Scientist: A loop phenylalanine, with several antibody side chains gathered around it, marks this site on a DUF2442 domain-containing protein from Pseudomonadota.

The target is: MYWDVKQVEVKDVHKLFVIFEDGKAGMFNLSPYLDFGVFKELQNNAYFKQVSIEHGAVTWPHGQDIAPETLYAETINQ

The starting antibody Fv is: VH: QVQLQQSGAELMKPGASVKISCKATGYTFISNWIEWVKQRPGHGLEWIGEINSRTGYTHYNEKFKGKATFTADKSSNTAYMQLSSLTSEDSAVYYCARIMLMGAKIEIYWGQGTSVTVSS VL: DIKMTQSPSSMYASLGERVTITCKASQDIDNYLNWFQQKPGKSPKTLIYRTSKLADGVPSRFSGSGSGQDYSLTISSLEYEDMGIYYCLQYDDYPFTFGSGTKLEIK

Predicted complex (target, then binder):
Amino acid sequence: MYWDVKQVEVKDVHKLFVIFEDGKAGMFNLSPYLDFGVFKELQNNAYFKQVSIEHGAVTWPHGQDIAPETLYAETINQ
Amino acid sequence: QVQLQQSGAELMKPGASVKISCKATGYTFISNWIEWVKQRPGHGLEWIGEINSRTGYTHYNEKFKGKATFTADKSSNTAYMQLSSLTSEDSAVYYCARIMLMGAKIEIYWGQGTSVTVSS
Amino acid sequence: DIKMTQSPSSMYASLGERVTITCKASQDIDNYLNWFQQKPGKSPKTLIYRTSKLADGVPSRFSGSGSGQDYSLTISSLEYEDMGIYYCLQYDDYPFTFGSGTKLEIK
Repeated sequence: MYWDVKQVEVKDVHKLFVIFEDGKAGMFNLSPYLDFGVFKELQNNAYFKQVSIEHGAVTWPHGQDIAPETLYAETINQ
Repeated sequence: QVQLQQSGAELMKPGASVKISCKATGYTFISNWIEWVKQRPGHGLEWIGEINSRTGYTHYNEKFKGKATFTADKSSNTAYMQLSSLTSEDSAVYYCARIMLMGAKIEIYWGQGTSVTVSS
Repeated sequence: DIKMTQSPSSMYASLGERVTITCKASQDIDNYLNWFQQKPGKSPKTLIYRTSKLADGVPSRFSGSGSGQDYSLTISSLEYEDMGIYYCLQYDDYPFTFGSGTKLEIK
């Protein structure tokens, strides 16, 4: 899908730079989400840095993920 | 506008199974994890478990293992909970919930609830 | 399982009164506690997340506090619209567990 994440990079504490399959790219701030449910573990910076991409979704080793369609809609093209 | 739509009320016989649906619309949900919660009159709220709609990974409250089974259909953005071997103890309202992003706001959004009544 | 002891189970209070509801966890939950409000016939609504953070659109008369095992929700000046049932939820460890609820009524 065009909203699949192609590349992800940790740019700052709890901030990601993402590039999507259609070339859209920008910053996404996860800080507001870290108080909710499964995302609480991402408050640990060393764990946050273990981010990867699995089948177009930003993911972490213990099953945290970000819905790629929502990430695409919320990322401002830069 | 309803962004988590649950299936309608069910009147069931003991021993039957029921499948409750929870359909998300749009792309306001930031997490693929869906929570399931039980509410019996006078008994408050109980967490049943959760499913990741993308991966199918689950966490169950041990109390509900064997009673509840979660599945998800990614193509329809719908999660399901099946309750098996129904008894009167299963009569309750069942909710789904997800973390929602509405503009700059983050919220735990709850479905409208699905009432299940098991006749004695 | 982490047991959440919520008190009181029910209460009557007057308009404008300060109301406090408490939850005690059977172990340290590191502030991973939410508060929900449920009005008759409605789904629960988030009031407070992570102990003290006010959810969007929630009036500032609501506040949350606590640490370790002891947590509270405070309504600084009770309004008629605040009637309902209040629940805490710990999400520090599986299974996630709710308090038993507090029914708040206006006298």

Colleague: The structures and the effect of every mutation are computed, not measured. Numbering runs sequentially along each chain. Antibody residues are labelled heavy or light, and all others are the target's.

Scientist: What is the expected outcome of heavy I30→L?

Colleague: Binding is likely impaired, so the parent sequence stays. This CDR-H1 isoleucine nestles among target F28, Y33, F39, I66 and T70, and shares a backbone hydrogen bond with A67. The leucine mutant has no reliable pose, but side-chain shape may matter here as well as hydrophobicity.

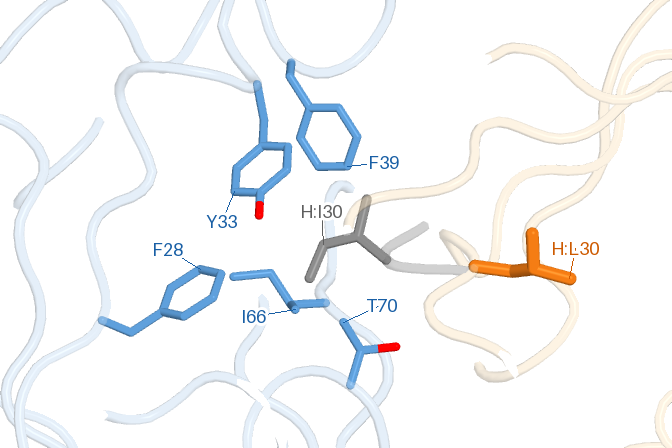
Heavy I30→L, with the old side chain gray, the new one orange, and target F28, Y33, F39, I66 and T70 blue. Dashes in these pictures mark polar contacts in a single prediction; the text counts only contacts that most of the models share.

Scientist: Does heavy R54→K with heavy L101→F lose affinity?

Colleague: Yes, predicted affinity falls, and neither is kept. The arginine forms salt bridges with target E54 and D65, while the leucine rests against Y33 and E74. The mutant's placement is uncertain, and either mutation could be responsible.

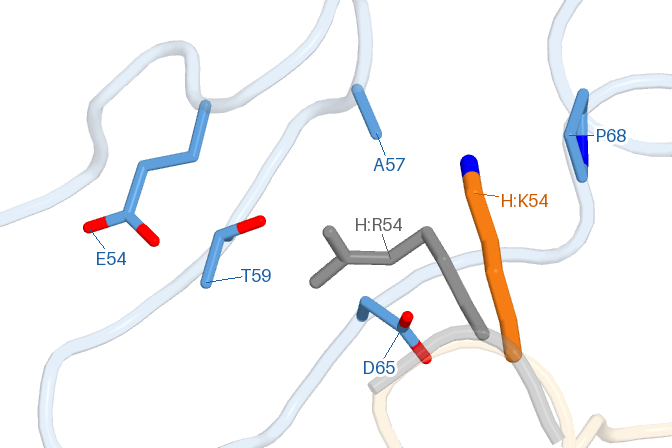
Heavy R54→K near target E54, A57 and D65.

Scientist: Would heavy F29→Q with heavy I99→F leave binding unaffected?

Colleague: No, binding is predicted to drop, so both are discarded. Heavy F29 hydrogen-bonds to target T70 through its backbone, and heavy I99 touches F36. Glutamine might unsettle CDR-H1, or phenylalanine might crowd F36, but there is no dependable pose to check.

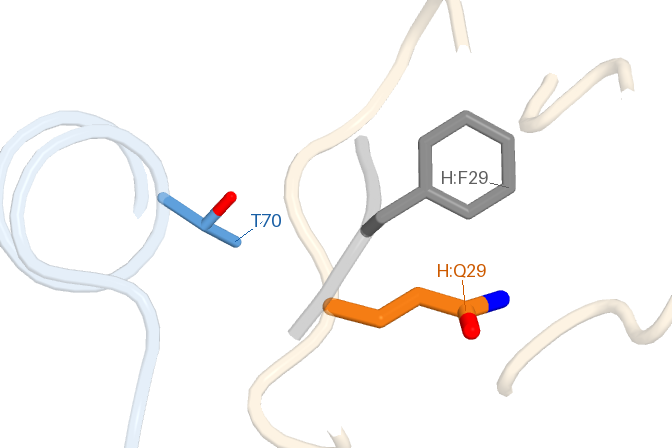
Heavy F29→Q laid onto the parent pose, beside target T70.

Scientist: Is the mutant combining heavy N52→R, heavy S53→R, heavy T55→S and light Y91→H a downgrade?

Colleague: No, a predicted upgrade, and it becomes the parent sequence. Heavy 52 trades its hydrogen bond to target D65 for one to the G63 backbone. Heavy 53 and 55 previously lack steady contacts; now the arginine forms a salt bridge with E69 and the serine grazes D65. Light 91 gives up D35 and K40 to lie against F36 and bond to the G37 backbone.

The pose shifts, bringing heavy R54 to target P68 and E69, while heavy I30 and heavy W33 each lose a hydrogen bond. Positive charge plausibly suits this acidic patch, though no single mutation can take the credit.

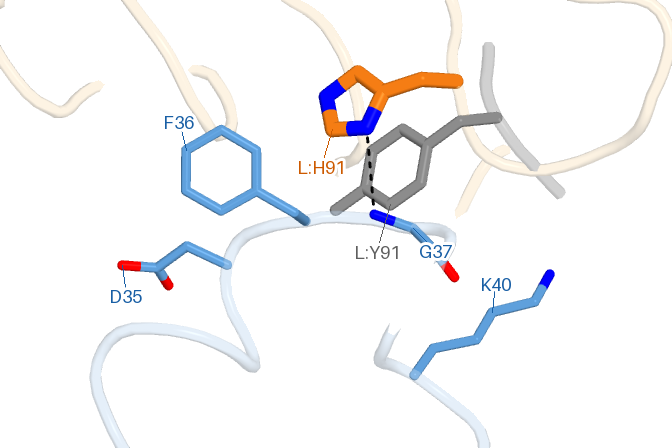
Light Y91→H with target D35, F36, G37 and K40.

Scientist: Will the target be bound less tightly after heavy R52→K and light Y49→R?

Colleague: Yes, less tightly in the prediction, so the parent sequence stands. The lysine keeps the G63 contacts and adds a salt bridge to D65. The arginine forms another with D35, which the tyrosine only touches. Elsewhere, hydrogen bonds to target E74 and L34 disappear. Extra salt bridges do not guarantee a gain.

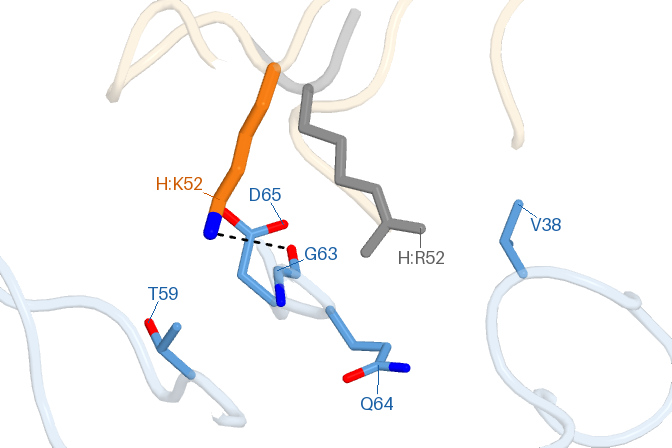
Heavy R52→K near target G63, Q64 and D65.

Scientist: What should we expect from heavy L101→I with light K53→M?

Colleague: Binding is likely much impaired, and both are dropped. The leucine contacts target Y33, and the lysine pairs with D35. Methionine cannot supply that charge, but without a trustworthy pose or separate mutants, the cause stays open.

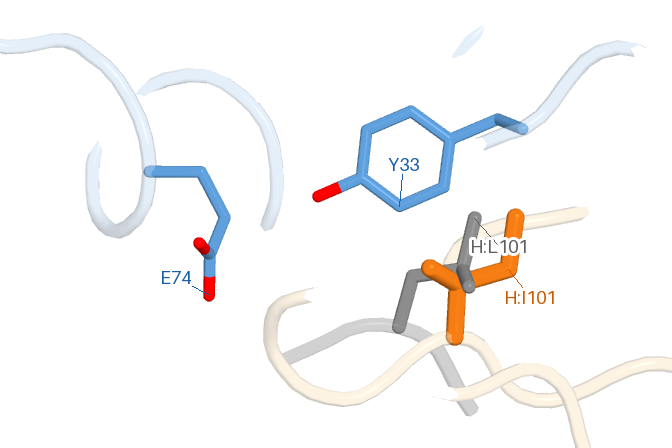
Heavy L101→I with target Y33 and E74.

Scientist: Does heavy W33→R lose affinity?

Colleague: Yes, a large loss is predicted, so tryptophan stays. Its ring covers target V38 and F39. The mutant cannot be placed reliably, but a charged side chain is probably a poor match for that nonpolar surface.

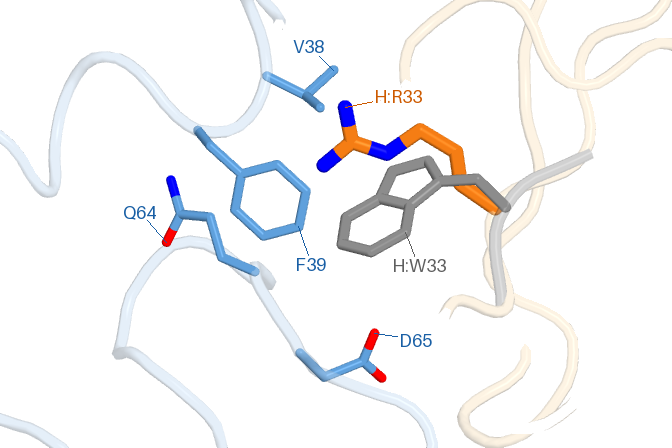
Heavy W33→R laid onto the parent pose, with target V38, F39, Q64 and D65.

Scientist: Is it true that heavy N32→V leaves binding unaffected?

Colleague: No, modelled binding drops, and valine is not kept. Asparagine hydrogen-bonds to target D65 and sits against D65 and A67, whereas valine only brushes D65. The position seems to need a hydrogen-bond donor.

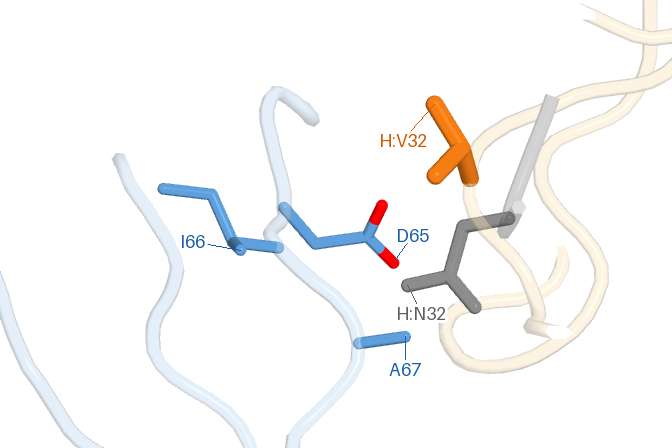
Heavy N32→V beside target D65, I66 and A67.

Scientist: Should heavy R54→M be considered a downgrade?

Colleague: No, it is a predicted upgrade and joins the parent sequence. Methionine gives up the salt bridge to target E69, keeps P68 and adds H55, while heavy W33 gains a hydrogen bond to D65. With heavy R53 already paired to E69, packing may be worth more than a second charge.

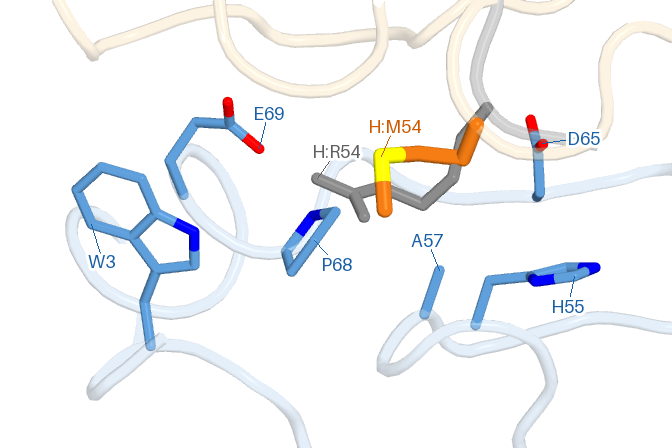
Heavy R54→M near target H55, P68 and E69.

Scientist: Will the target be held less tightly after heavy T28→K and heavy N32→T?

Colleague: No, more tightly by prediction, and both carry forward. Heavy 28 goes from grazing target T70 and A73 to a salt bridge with E74. Heavy T32 preserves the asparagine's contacts and adds a backbone hydrogen bond to D65. Threonine resembles valine in shape but has a hydroxyl, which fits the donor idea, although its effect is not isolated. Nearby, heavy Y27 gains E69 and A73, while heavy R52 loses its bond to G63.

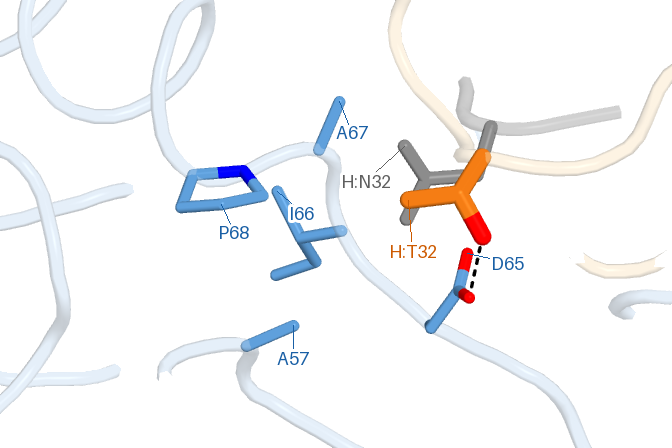
Heavy N32→T with target D65, I66 and A67.

Scientist: What is the expected outcome of heavy S31→T?

Colleague: Binding is likely comparable, so serine remains. Serine only skims target F39, D65 and A67. Threonine settles against F39, but that contact apparently adds little.

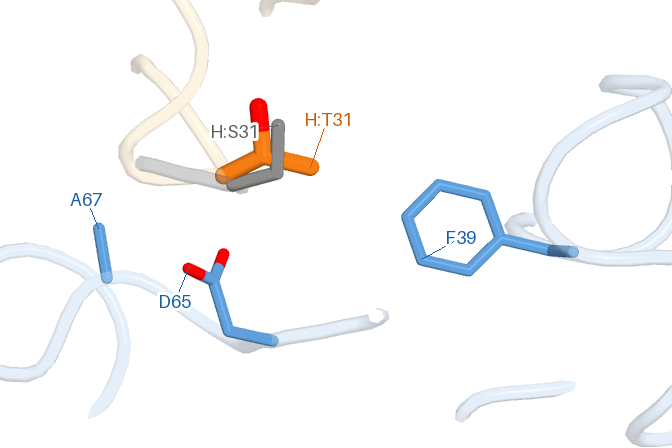
Heavy S31→T near target F39, D65 and A67.

Scientist: Does heavy I30→M cost affinity?

Colleague: Yes, computed affinity falls, and isoleucine stays. Both residues touch target Y33 and make backbone hydrogen bonds to Y33 and A67, so the local contacts do not explain it. The cost may be indirect, since heavy Y27 loses target W3 and heavy I106 loses Y33.

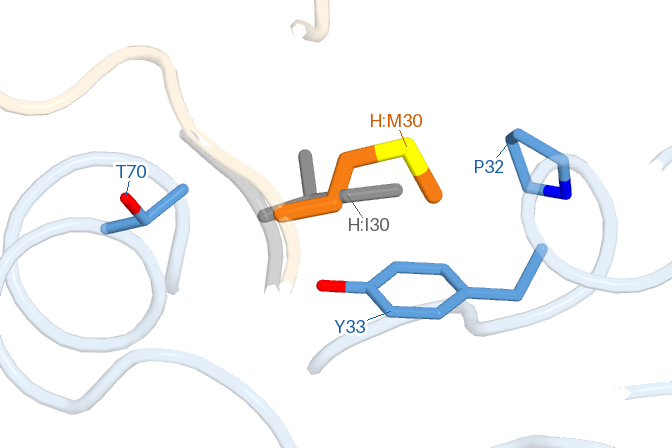
Heavy I30→M with target P32, Y33 and T70.

Scientist: Would heavy S31→R with heavy I106→A leave binding unchanged?

Colleague: No, predicted binding drops sharply, and neither is retained. Arginine, like serine, makes only glancing contacts, while alanine loses the isoleucine's hold on target P32, Y33 and F36. The pose moves, and heavy Y27 leaves W3, E69 and A73. Lost hydrophobic packing is a plausible cause, but the arginine may contribute.

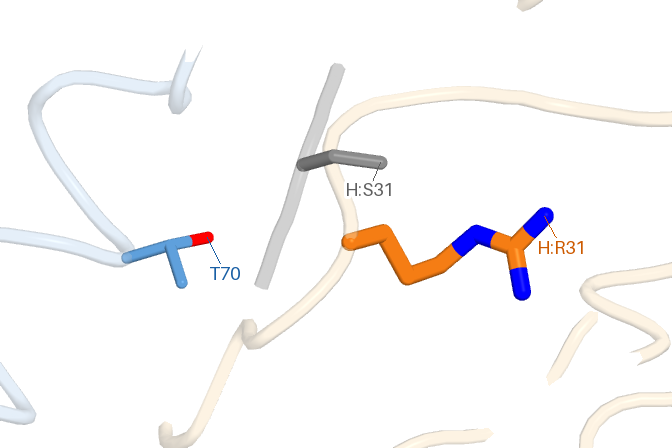
Heavy S31→R near target T70, with the old binder laid onto the new pose.

Scientist: Does heavy I99→L count as a downgrade?

Colleague: No, it is a modelled upgrade and enters the parent sequence. Leucine keeps target F36 and also reaches F39, while heavy I30 regains I66 and T70. Moving the side-chain branch seems to improve the fit enough to outweigh a lost salt bridge between light R50 and target D35.

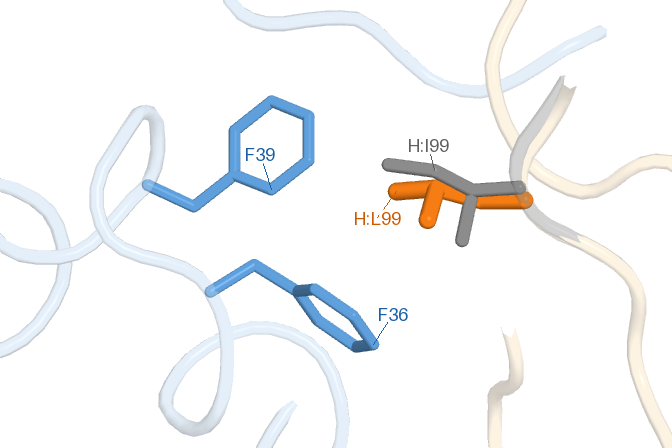
Heavy I99→L with target F36 and F39.

Scientist: Will binding be less tight after heavy L101→H?

Colleague: Yes, it is expected to be far less tight, so leucine remains. In the parent sequence it lies against target E74. Histidine yields no credible pose; perhaps a polar ring fits poorly where the aliphatic chain sits.

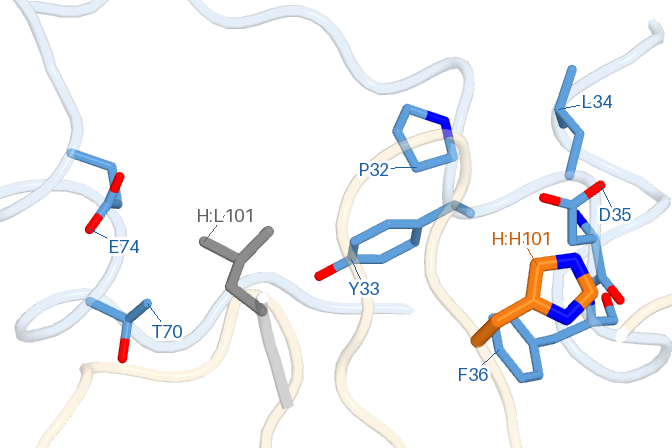
Heavy L101→H laid onto the parent pose, near target Y33, F36, T70 and E74.

Scientist: How is light D92→G expected to fare?

Colleague: Binding is likely severely impaired, so aspartate stays. It holds target K40 through a salt bridge and a backbone hydrogen bond, and glycine keeps neither. Heavy K28 also loses E74, and heavy R52 its bond to H62, suggesting that the disturbance spreads beyond CDR-L3.

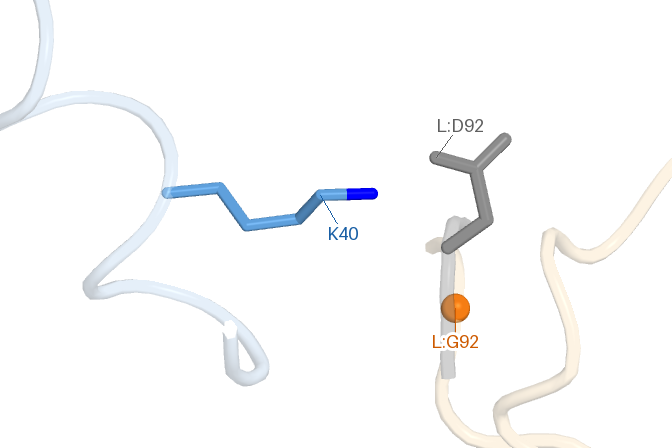
Light D92→G beside target K40.

Scientist: Does heavy S55→D lose affinity?

Colleague: Yes, the predicted loss is large, and serine is retained. Either residue scarcely reaches target H55, yet the pose shifts: heavy Y27 loses W3, and heavy I30 loses I66 and its bond to Y33. Repulsion from nearby target E54 is possible, though the contacts do not establish it.

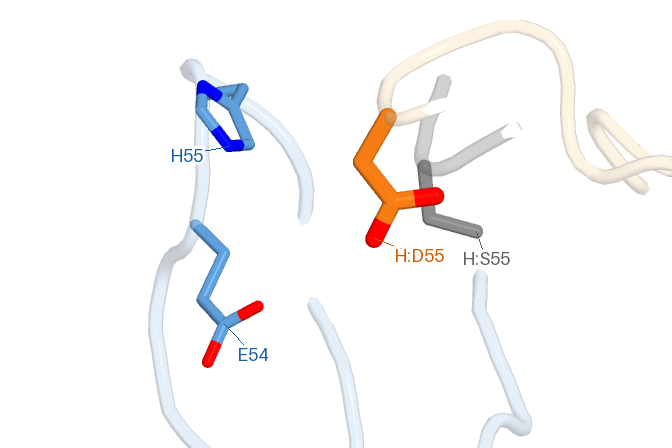
Heavy S55→D near target E54 and H55.

Scientist: Which design is best overall?

Colleague: The one carrying heavy T28→K, N32→T, N52→R, S53→R, R54→M, T55→S and I99→L, plus light Y91→H. It is predicted to be far better than the start, with a confidently modelled interface.

Its sequence is: VH: QVQLQQSGAELMKPGASVKISCKATGYKFISTWIEWVKQRPGHGLEWIGEIRRMSGYTHYNEKFKGKATFTADKSSNTAYMQLSSLTSEDSAVYYCARLMLMGAKIEIYWGQGTSVTVSS VL: DIKMTQSPSSMYASLGERVTITCKASQDIDNYLNWFQQKPGKSPKTLIYRTSKLADGVPSRFSGSGSGQDYSLTISSLEYEDMGIYYCLQHDDYPFTFGSGTKLEIK

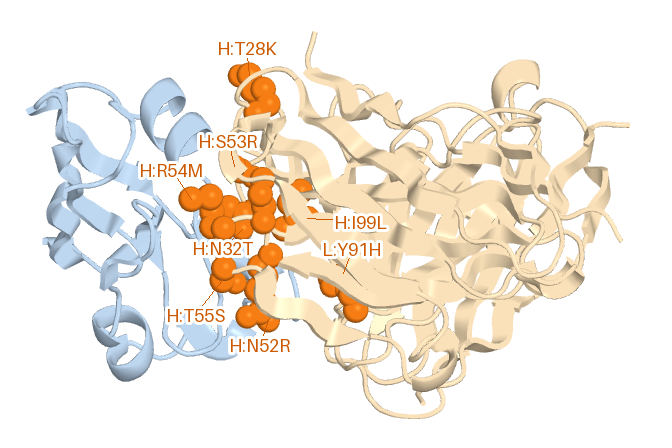
The final complex, with the target pale blue, the binder pale orange and side chains that differ from the start as orange spheres.

Scientist: What does this target want from a binder?

Colleague: The predictions favor closely fitted hydrophobic side chains over target Y33, F36, V38 and F39, supplied by heavy I30, W33, L99, I106 and I108, with light H91 alongside. They also favor a small hydrogen-bond donor at heavy 32 for target D65, methionine at heavy 54 against H55, and leucine at heavy 101.

Around that core, the favored design matches charges: heavy K28 with target E74, heavy R53 with E69, light K53 with D35, and light D92 with K40. Only the last pairing is probed by a lone mutation.

The predictions disfavor arginine at heavy 33, histidine at heavy 101, aspartate at heavy 55 and glycine at light 92. Even leucine or methionine at heavy 30 fares worse, so hydrophobic positions appear to need a particular shape too.